# Reading a Mixed Surface: A Nanobody Against SecB

Here is the chemical problem. The patch we want to cover alternates between grease and charge. One helix offers Val172 and Leu179, with Arg174 and Asp175 close by. A neighbouring strand offers Ala66 and Ile67, flanked by Arg62, Asp64 and Glu68. Nearby sit more lysines: Lys123, Lys124 and Lys168. A binder has to bury the greasy parts without stranding a charge or setting like charges against each other.

The target is the preprotein translocase subunit SecB from Oecophyllibacter saccharovorans, a chaperone that helps keep proteins ready for export. Every structure and every outcome here is computed; nothing has been measured at the bench.

Target sequence: MSSRSKDTKKNSSDIKAGSPEGKRSSLRLEHGTQYLCQARLDVAGQPGILQVLQGVPHLHLRVDVAIEPLAPEKGLYEVRLTLQGQGTIAGPEGQEPQTIYAASVVYGGLFGVEGSGSEEARKKLLSQEAPTALFHGARHTLLTLIRDAGFPVGAPQPIDFRTFWDQKKAAVARDQAALQEGR

The binder is a nanobody, numbered sequentially along its chain, as is the target.

Starting binder sequence: QVQLAESGGGLVQAGGSLRLSCAASGRGFGDYTMGWFRQAPGKERDFVAGIDKDGLFTYYADSVKGRFTITRDNYKNTLYLQMDSLKPEDTAVYYCKGVRRDYDRGTLTAVWGQGTLVTVSS

Each step changes the current lead, and the result is compared with that lead.

## T33R + D54S

This pair is predicted to be strongly harmful, so the starting design remains the current lead. In CDR1, Thr33 packs against the target's Asp175 and Leu179. In CDR2, Asp54 forms a salt bridge with Lys168 and hydrogen-bonds to the backbone of Ile67. The model places neither replacement reliably. Serine cannot supply aspartate's charge, which may contribute, but the two effects can't be separated.

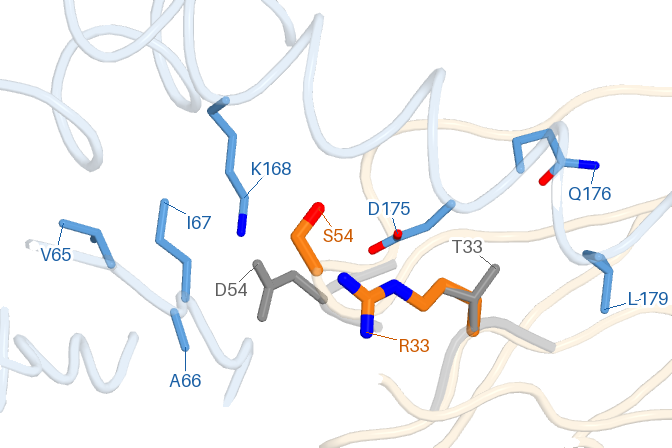
Close-up of T33R + D54S laid onto the earlier design's pose, with old side chains gray, new ones orange, and target residues including Ile67, Lys168 and Asp175 blue. Only one of the repeated predictions is pictured each time, with dashes for its possible hydrogen bonds; the discussion ignores those that don't recur across predictions.

## D31Y

On its own, this CDR1 mutation is predicted to be harmless: about level with the current lead, which stays unchanged. Asp31 has no steady contact with the target, and neither does Tyr31. With nothing lost and nothing gained, a flat result is no surprise.

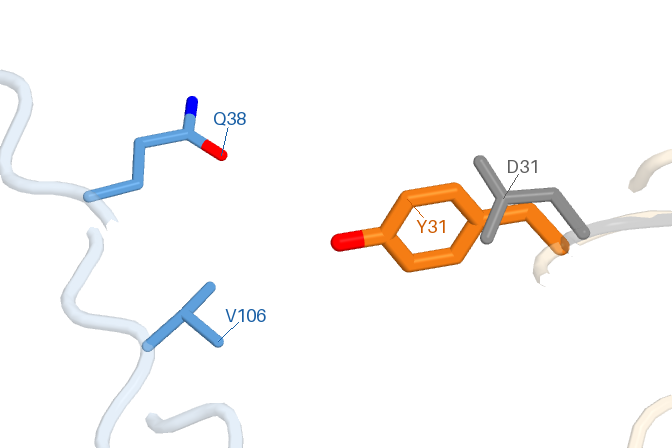
Close-up of D31Y, with target residues Gln38 and Val106.

## D54F

The modelled interaction gets weaker, and the lead is kept. We are back at Asp54, with its salt bridge to Lys168 and its hydrogen bond to the Ile67 backbone. Phenylalanine is greasy enough for Ala66 and Ile67, but it has no charge to offer the lysine, a likely part of the cost. Its own placement is uncertain.

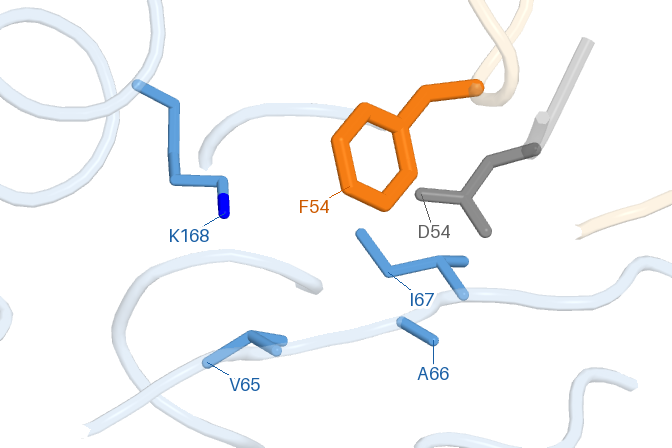
Close-up of D54F, with target residues Val65, Ala66, Ile67 and Lys168.

## G30S + D31Y + F57Y

Together these three are predicted to stabilize the complex, and they become the current lead. In CDR1, Ser30 now hydrogen-bonds to Glu68 and Tyr31 packs on Ala66, where the old residues had no steady contact. In CDR2, Phe57 lay against Trp165, Lys169 and Val172; Tyr57 keeps only Val172. The whole pose shifts, too, bringing the framework residues Asn74 and Tyr75 onto Pro69 and Pro72. New polar and aromatic contacts along the strand may help, but this step cannot say which mutation matters.

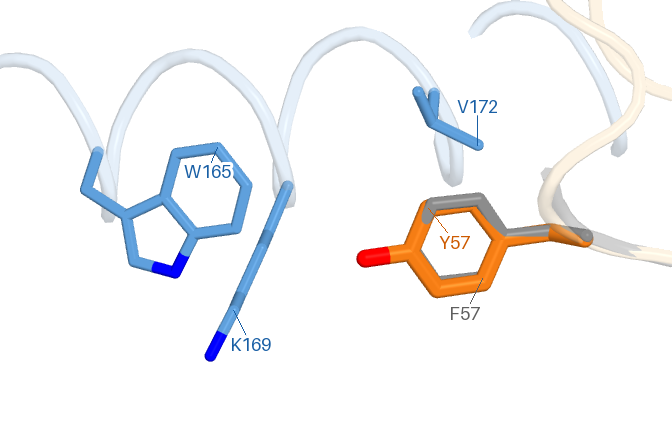
Close-up of F57Y, with the old binder laid onto the new pose and target residues Trp165, Lys169 and Val172.

## G35R

This one is predicted to be severely harmful, and the lead stands. Gly35, in CDR1, only grazes Leu179. Arginine brings a long, charged side chain to a spot that held none, and the model finds no dependable position for it. Size is the simplest suspect.

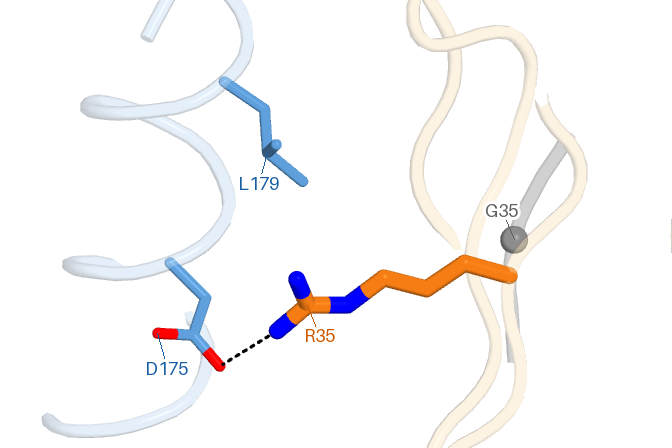
Close-up of G35R, with target residues Asp175 and Leu179.

## T33S + Y103F

The modelled interaction gets stronger, and this pair moves forward as the current lead. Ser33 makes only light contact with Asp175, Gln176 and Leu179, where Thr33 packed on Asp175 and Leu179. In CDR3, Tyr103 packed on Asp64 and Thr82; Phe103 instead reaches Gln38, Ala39, Arg40, Ser104 and Val106. Its backbone keeps a hydrogen bond to Gln84 and adds one to Ser104. Broader packing by Phe103 may explain the gain, though the mutations were not tested apart.

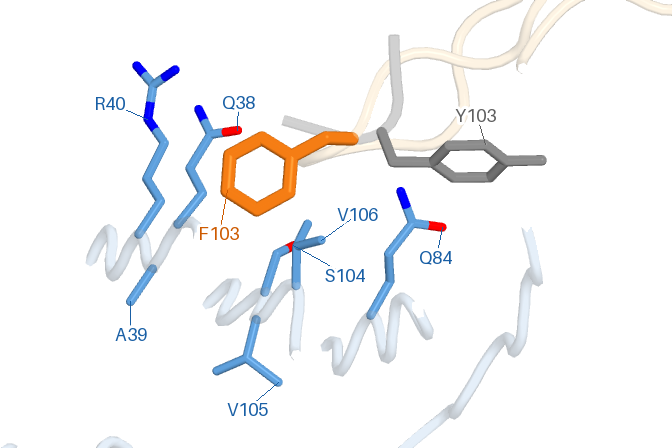
Close-up of Y103F, with target residues including Gln38, Arg40, Gln84 and Val106.

## G55A + V99Y

Expect a large loss here: the pair is predicted to destabilize the complex, and it is not carried forward. Gly55, in CDR2, lightly touches Lys123, while Val99, in CDR3, packs on Leu179. Neither new side chain is placed with confidence. Tyrosine is much bulkier than valine, so crowding near Leu179 is plausible, but alanine's share is unknown.

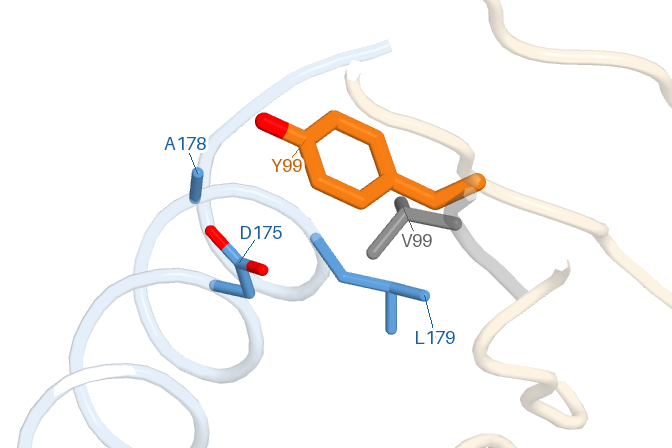
Close-up of V99Y, with target residues Asp175, Ala178 and Leu179.

## Y57F

Taking Tyr57 back to phenylalanine is predicted to be very harmful, so the lead keeps its tyrosine. The contacts alone would mislead us. Phe57 regains Trp165 and Lys169 alongside Val172, yet the design falls well back. Elsewhere, Lys53 comes near the like-charged Lys168, and Ser30 loses a hydrogen bond to the Ile67 backbone. Those changes may contribute. The step does isolate position 57: in this lead, the model prefers tyrosine.

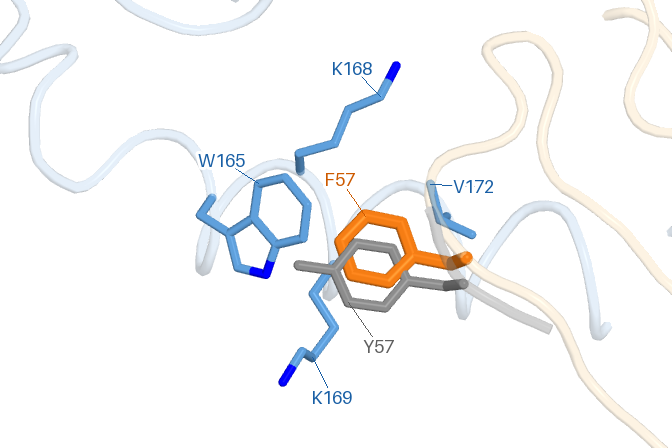
Close-up of Y57F, with target residues Trp165, Lys168, Lys169 and Val172.

## R101Y

This CDR3 mutation is predicted to be helpful, and it gives us a new current lead. Arg101 had a salt bridge with Asp175 but also sat near Arg62, positive beside positive. Tyr101 gives up the salt bridge, hydrogen-bonds to Arg62, and packs on both Arg62 and Arg174. Relief from like charge, plus an aromatic face for the arginines, is a reasonable explanation. Ser33 also gains a hydrogen bond to Asp175.

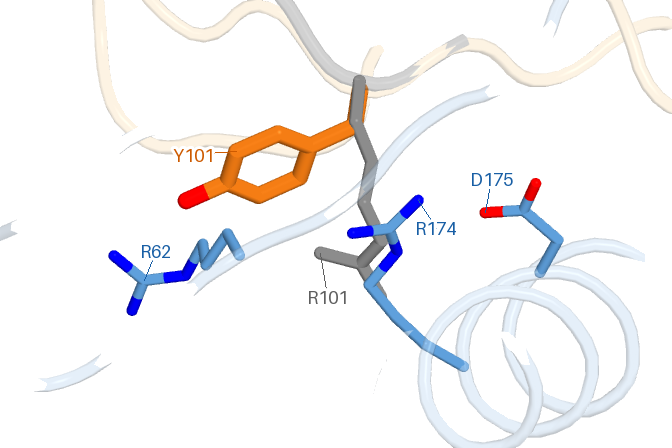
Close-up of R101Y, with target residues Arg62, Arg174 and Asp175.

## G35K + G50P + L56R

The trio is predicted to be heavily harmful, and the lead is untouched. Gly35 and Gly50 both brush Leu179, while Leu56, in CDR2, packs on Lys124. None of the three replacements has a trustworthy placement. Arginine near Lys124 would risk charge repulsion, but the blame can't be divided among them.

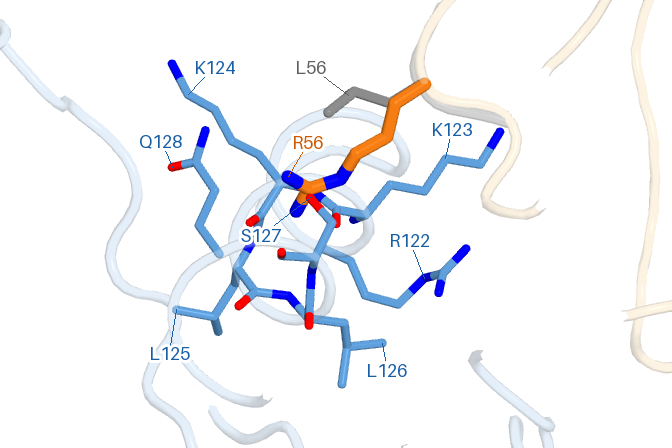
Close-up of L56R laid onto the earlier design's pose, with target residues including Lys123, Lys124 and Ser127.

## S33I + Y101W

The model scores this pair as harmful, and it is set aside. Ser33 hydrogen-bonds to Asp175; Ile33 packs on Asp175, Gln176 and Leu179 but cannot make that bond. Trp101 still packs on Arg62 and Arg174, without Tyr101's hydrogen bond to Arg62. Lost polar contacts could outweigh the added grease, though either mutation might be responsible.

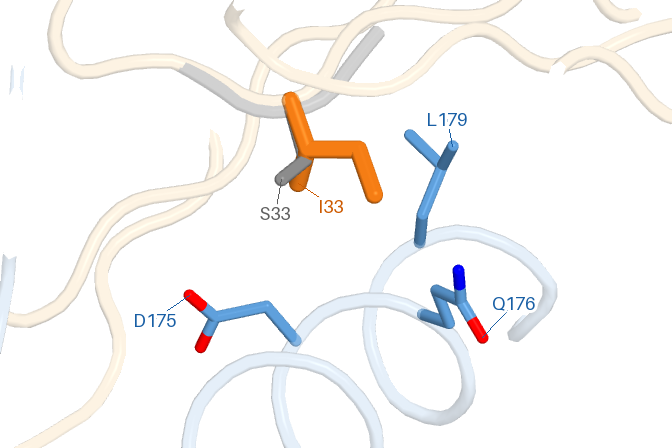
Close-up of S33I, with target residues Asp175, Gln176 and Leu179.

## S30W + S33Y

Here the predicted interaction weakens sharply, and the lead holds. Ser30 hydrogen-bonds to Glu68 and to the Ile67 backbone, and Ser33 bonds to Asp175. Both are small and polar; both replacements are large aromatics that the model cannot place confidently. Bulk probably matters, but the two positions changed together.

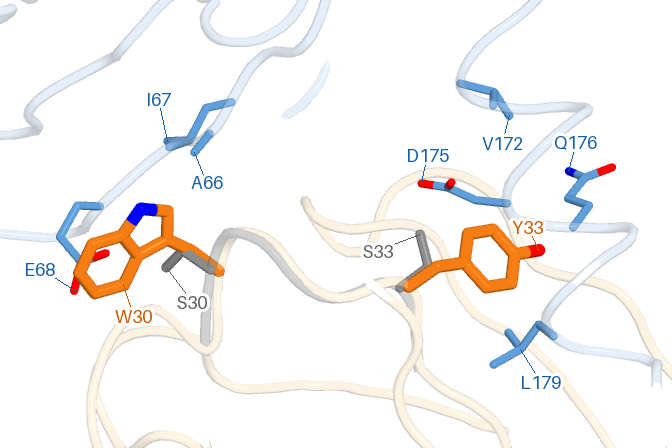
Close-up of S30W + S33Y laid onto the earlier design's pose, with target residues including Ile67, Glu68 and Asp175.

## L56F

A single greasy swap, and it is predicted to be markedly harmful; Leu56 stays in the lead. Leucine packs on Lys124, and so does phenylalanine. The listed contacts simply don't explain the drop.

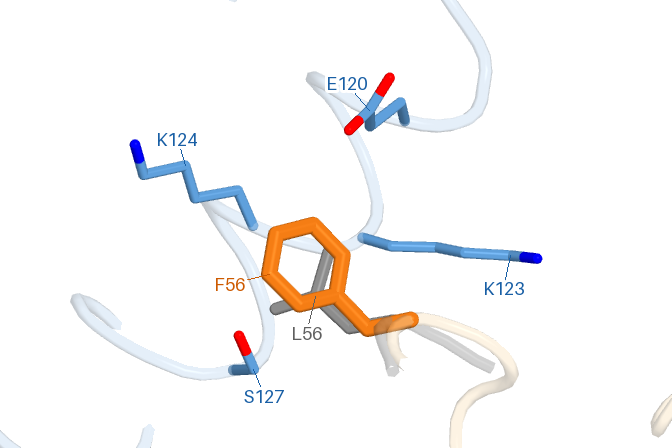
Close-up of L56F, with target residues Glu120, Lys123, Lys124 and Ser127.

## Y57F + Y101R + F103Y

This combination is predicted to destabilize the complex badly, and the lead is retained. Phe57 regains Trp165 and Lys169, and Arg101 recovers its salt bridge with Asp175 but comes near Arg174. Tyr103 adds a hydrogen bond to Arg174. Meanwhile the pose shifts, and Ser30 and Ser33 lose their hydrogen bonds. Renewed like charge at position 101 may hurt, but three mutations share the result.

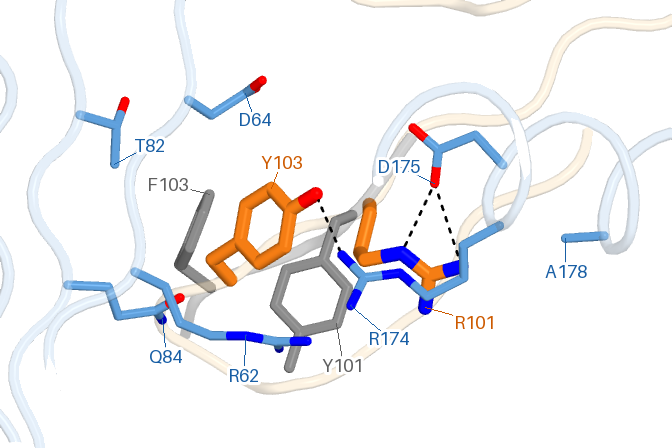
Close-up of Y101R + F103Y, with target residues including Arg62, Gln84, Arg174 and Asp175.

## K97F + V99R

Another large predicted loss, and the lead does not change. In CDR3, the Lys97 side chain hydrogen-bonds to the backbone of Ala178, Leu179, Glu181 and Arg183. Phe97 can only pack there. Arg99 does gain a salt bridge with Asp175, yet the total is far worse. Losing lysine's polar bonds is a plausible cause, not an isolated one.

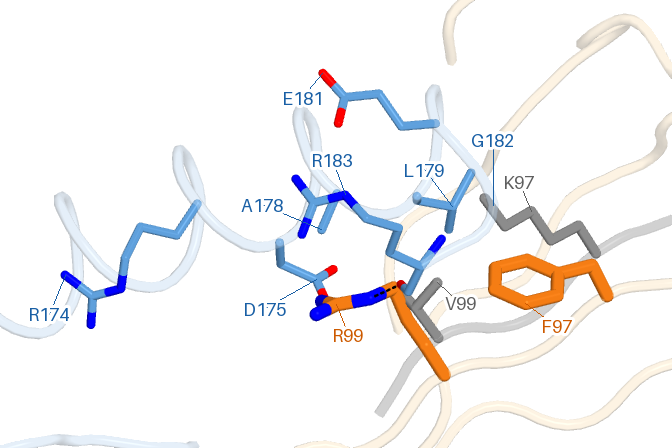
Close-up of K97F + V99R, with target residues including Asp175, Leu179, Glu181 and Arg183.

## G55W

The mutation is predicted to be highly harmful, so Gly55 remains. Glycine just touches Lys123, and the model has no settled position for tryptophan. Such a large side chain may not fit where there was none.

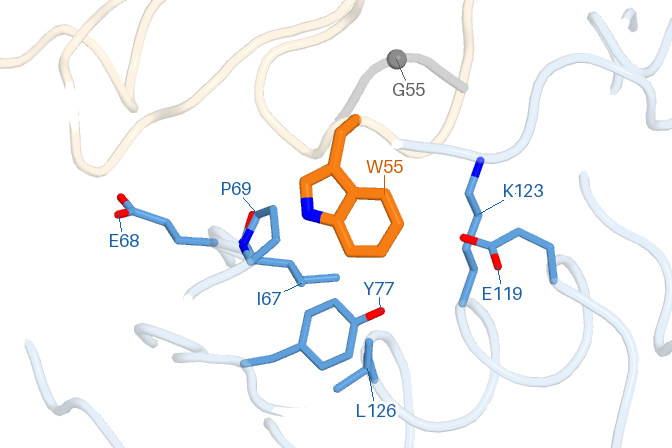
Close-up of G55W, with target residues including Ile67, Pro69, Lys123 and Leu126.

## S33I

Alone, this mutation is predicted to be strongly harmful, and the lead is kept. Ile33 packs on Asp175 and Leu179 but loses serine's hydrogen bond to Asp175, a likely reason. The loss is larger than when Y101W accompanied it, so isoleucine is costly even without a change at 101.

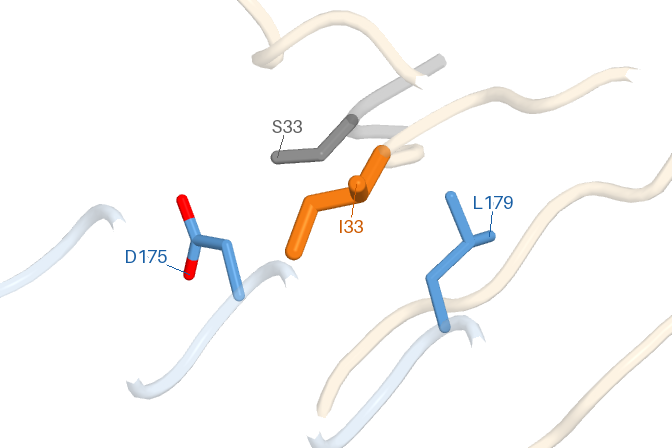
Close-up of S33I, with target residues Asp175 and Leu179.

## The Best Design

The overall best is the lead from R101Y, carrying G30S, D31Y, T33S, F57Y, R101Y and Y103F. It is predicted to be far better than the start.

Final binder sequence: QVQLAESGGGLVQAGGSLRLSCAASGRGFSYYSMGWFRQAPGKERDFVAGIDKDGLYTYYADSVKGRFTITRDNYKNTLYLQMDSLKPEDTAVYYCKGVRYDFDRGTLTAVWGQGTLVTVSS

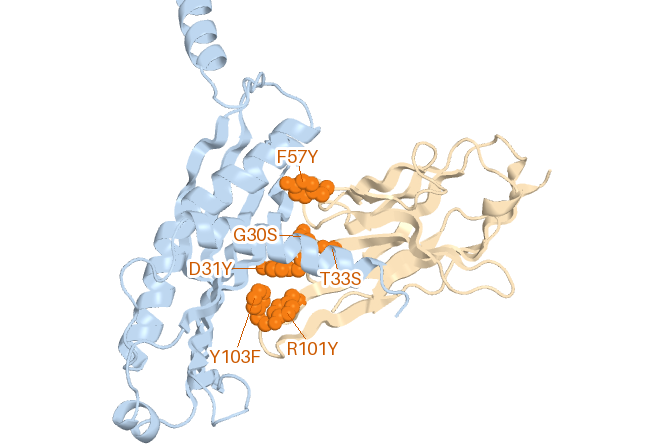
The whole final complex, with the target pale blue, the binder pale orange, and side chains that differ from the start shown as orange spheres.

## What This Target Wants From a Binder

The predictions favor matching each part of the mixed surface in kind. Facing Asp175, position 33 wants a small hydroxyl side chain; isoleucine fails alone. Position 101 favors tyrosine, which suits Arg62 and Arg174 better than arginine does. Position 57 favors tyrosine over phenylalanine, for reasons the contacts leave open.

Keep Asp54, since phenylalanine is harmful there, and Leu56, where even phenylalanine costs a great deal. Leave glycine at 35 and 55: large side chains fail at both. Evidence is softer for Ser30, Lys97, Val99 and Phe103, whose mutations were tested only in combination, but their contacts argue for small and polar, long and hydrogen-bonding, compact and greasy, and aromatic, respectively.

Above all, avoid bulk where the binder passes close, positive charge beside the target's arginines and lysines, and grease that replaces a working hydrogen bond. More contacts do not guarantee a better prediction.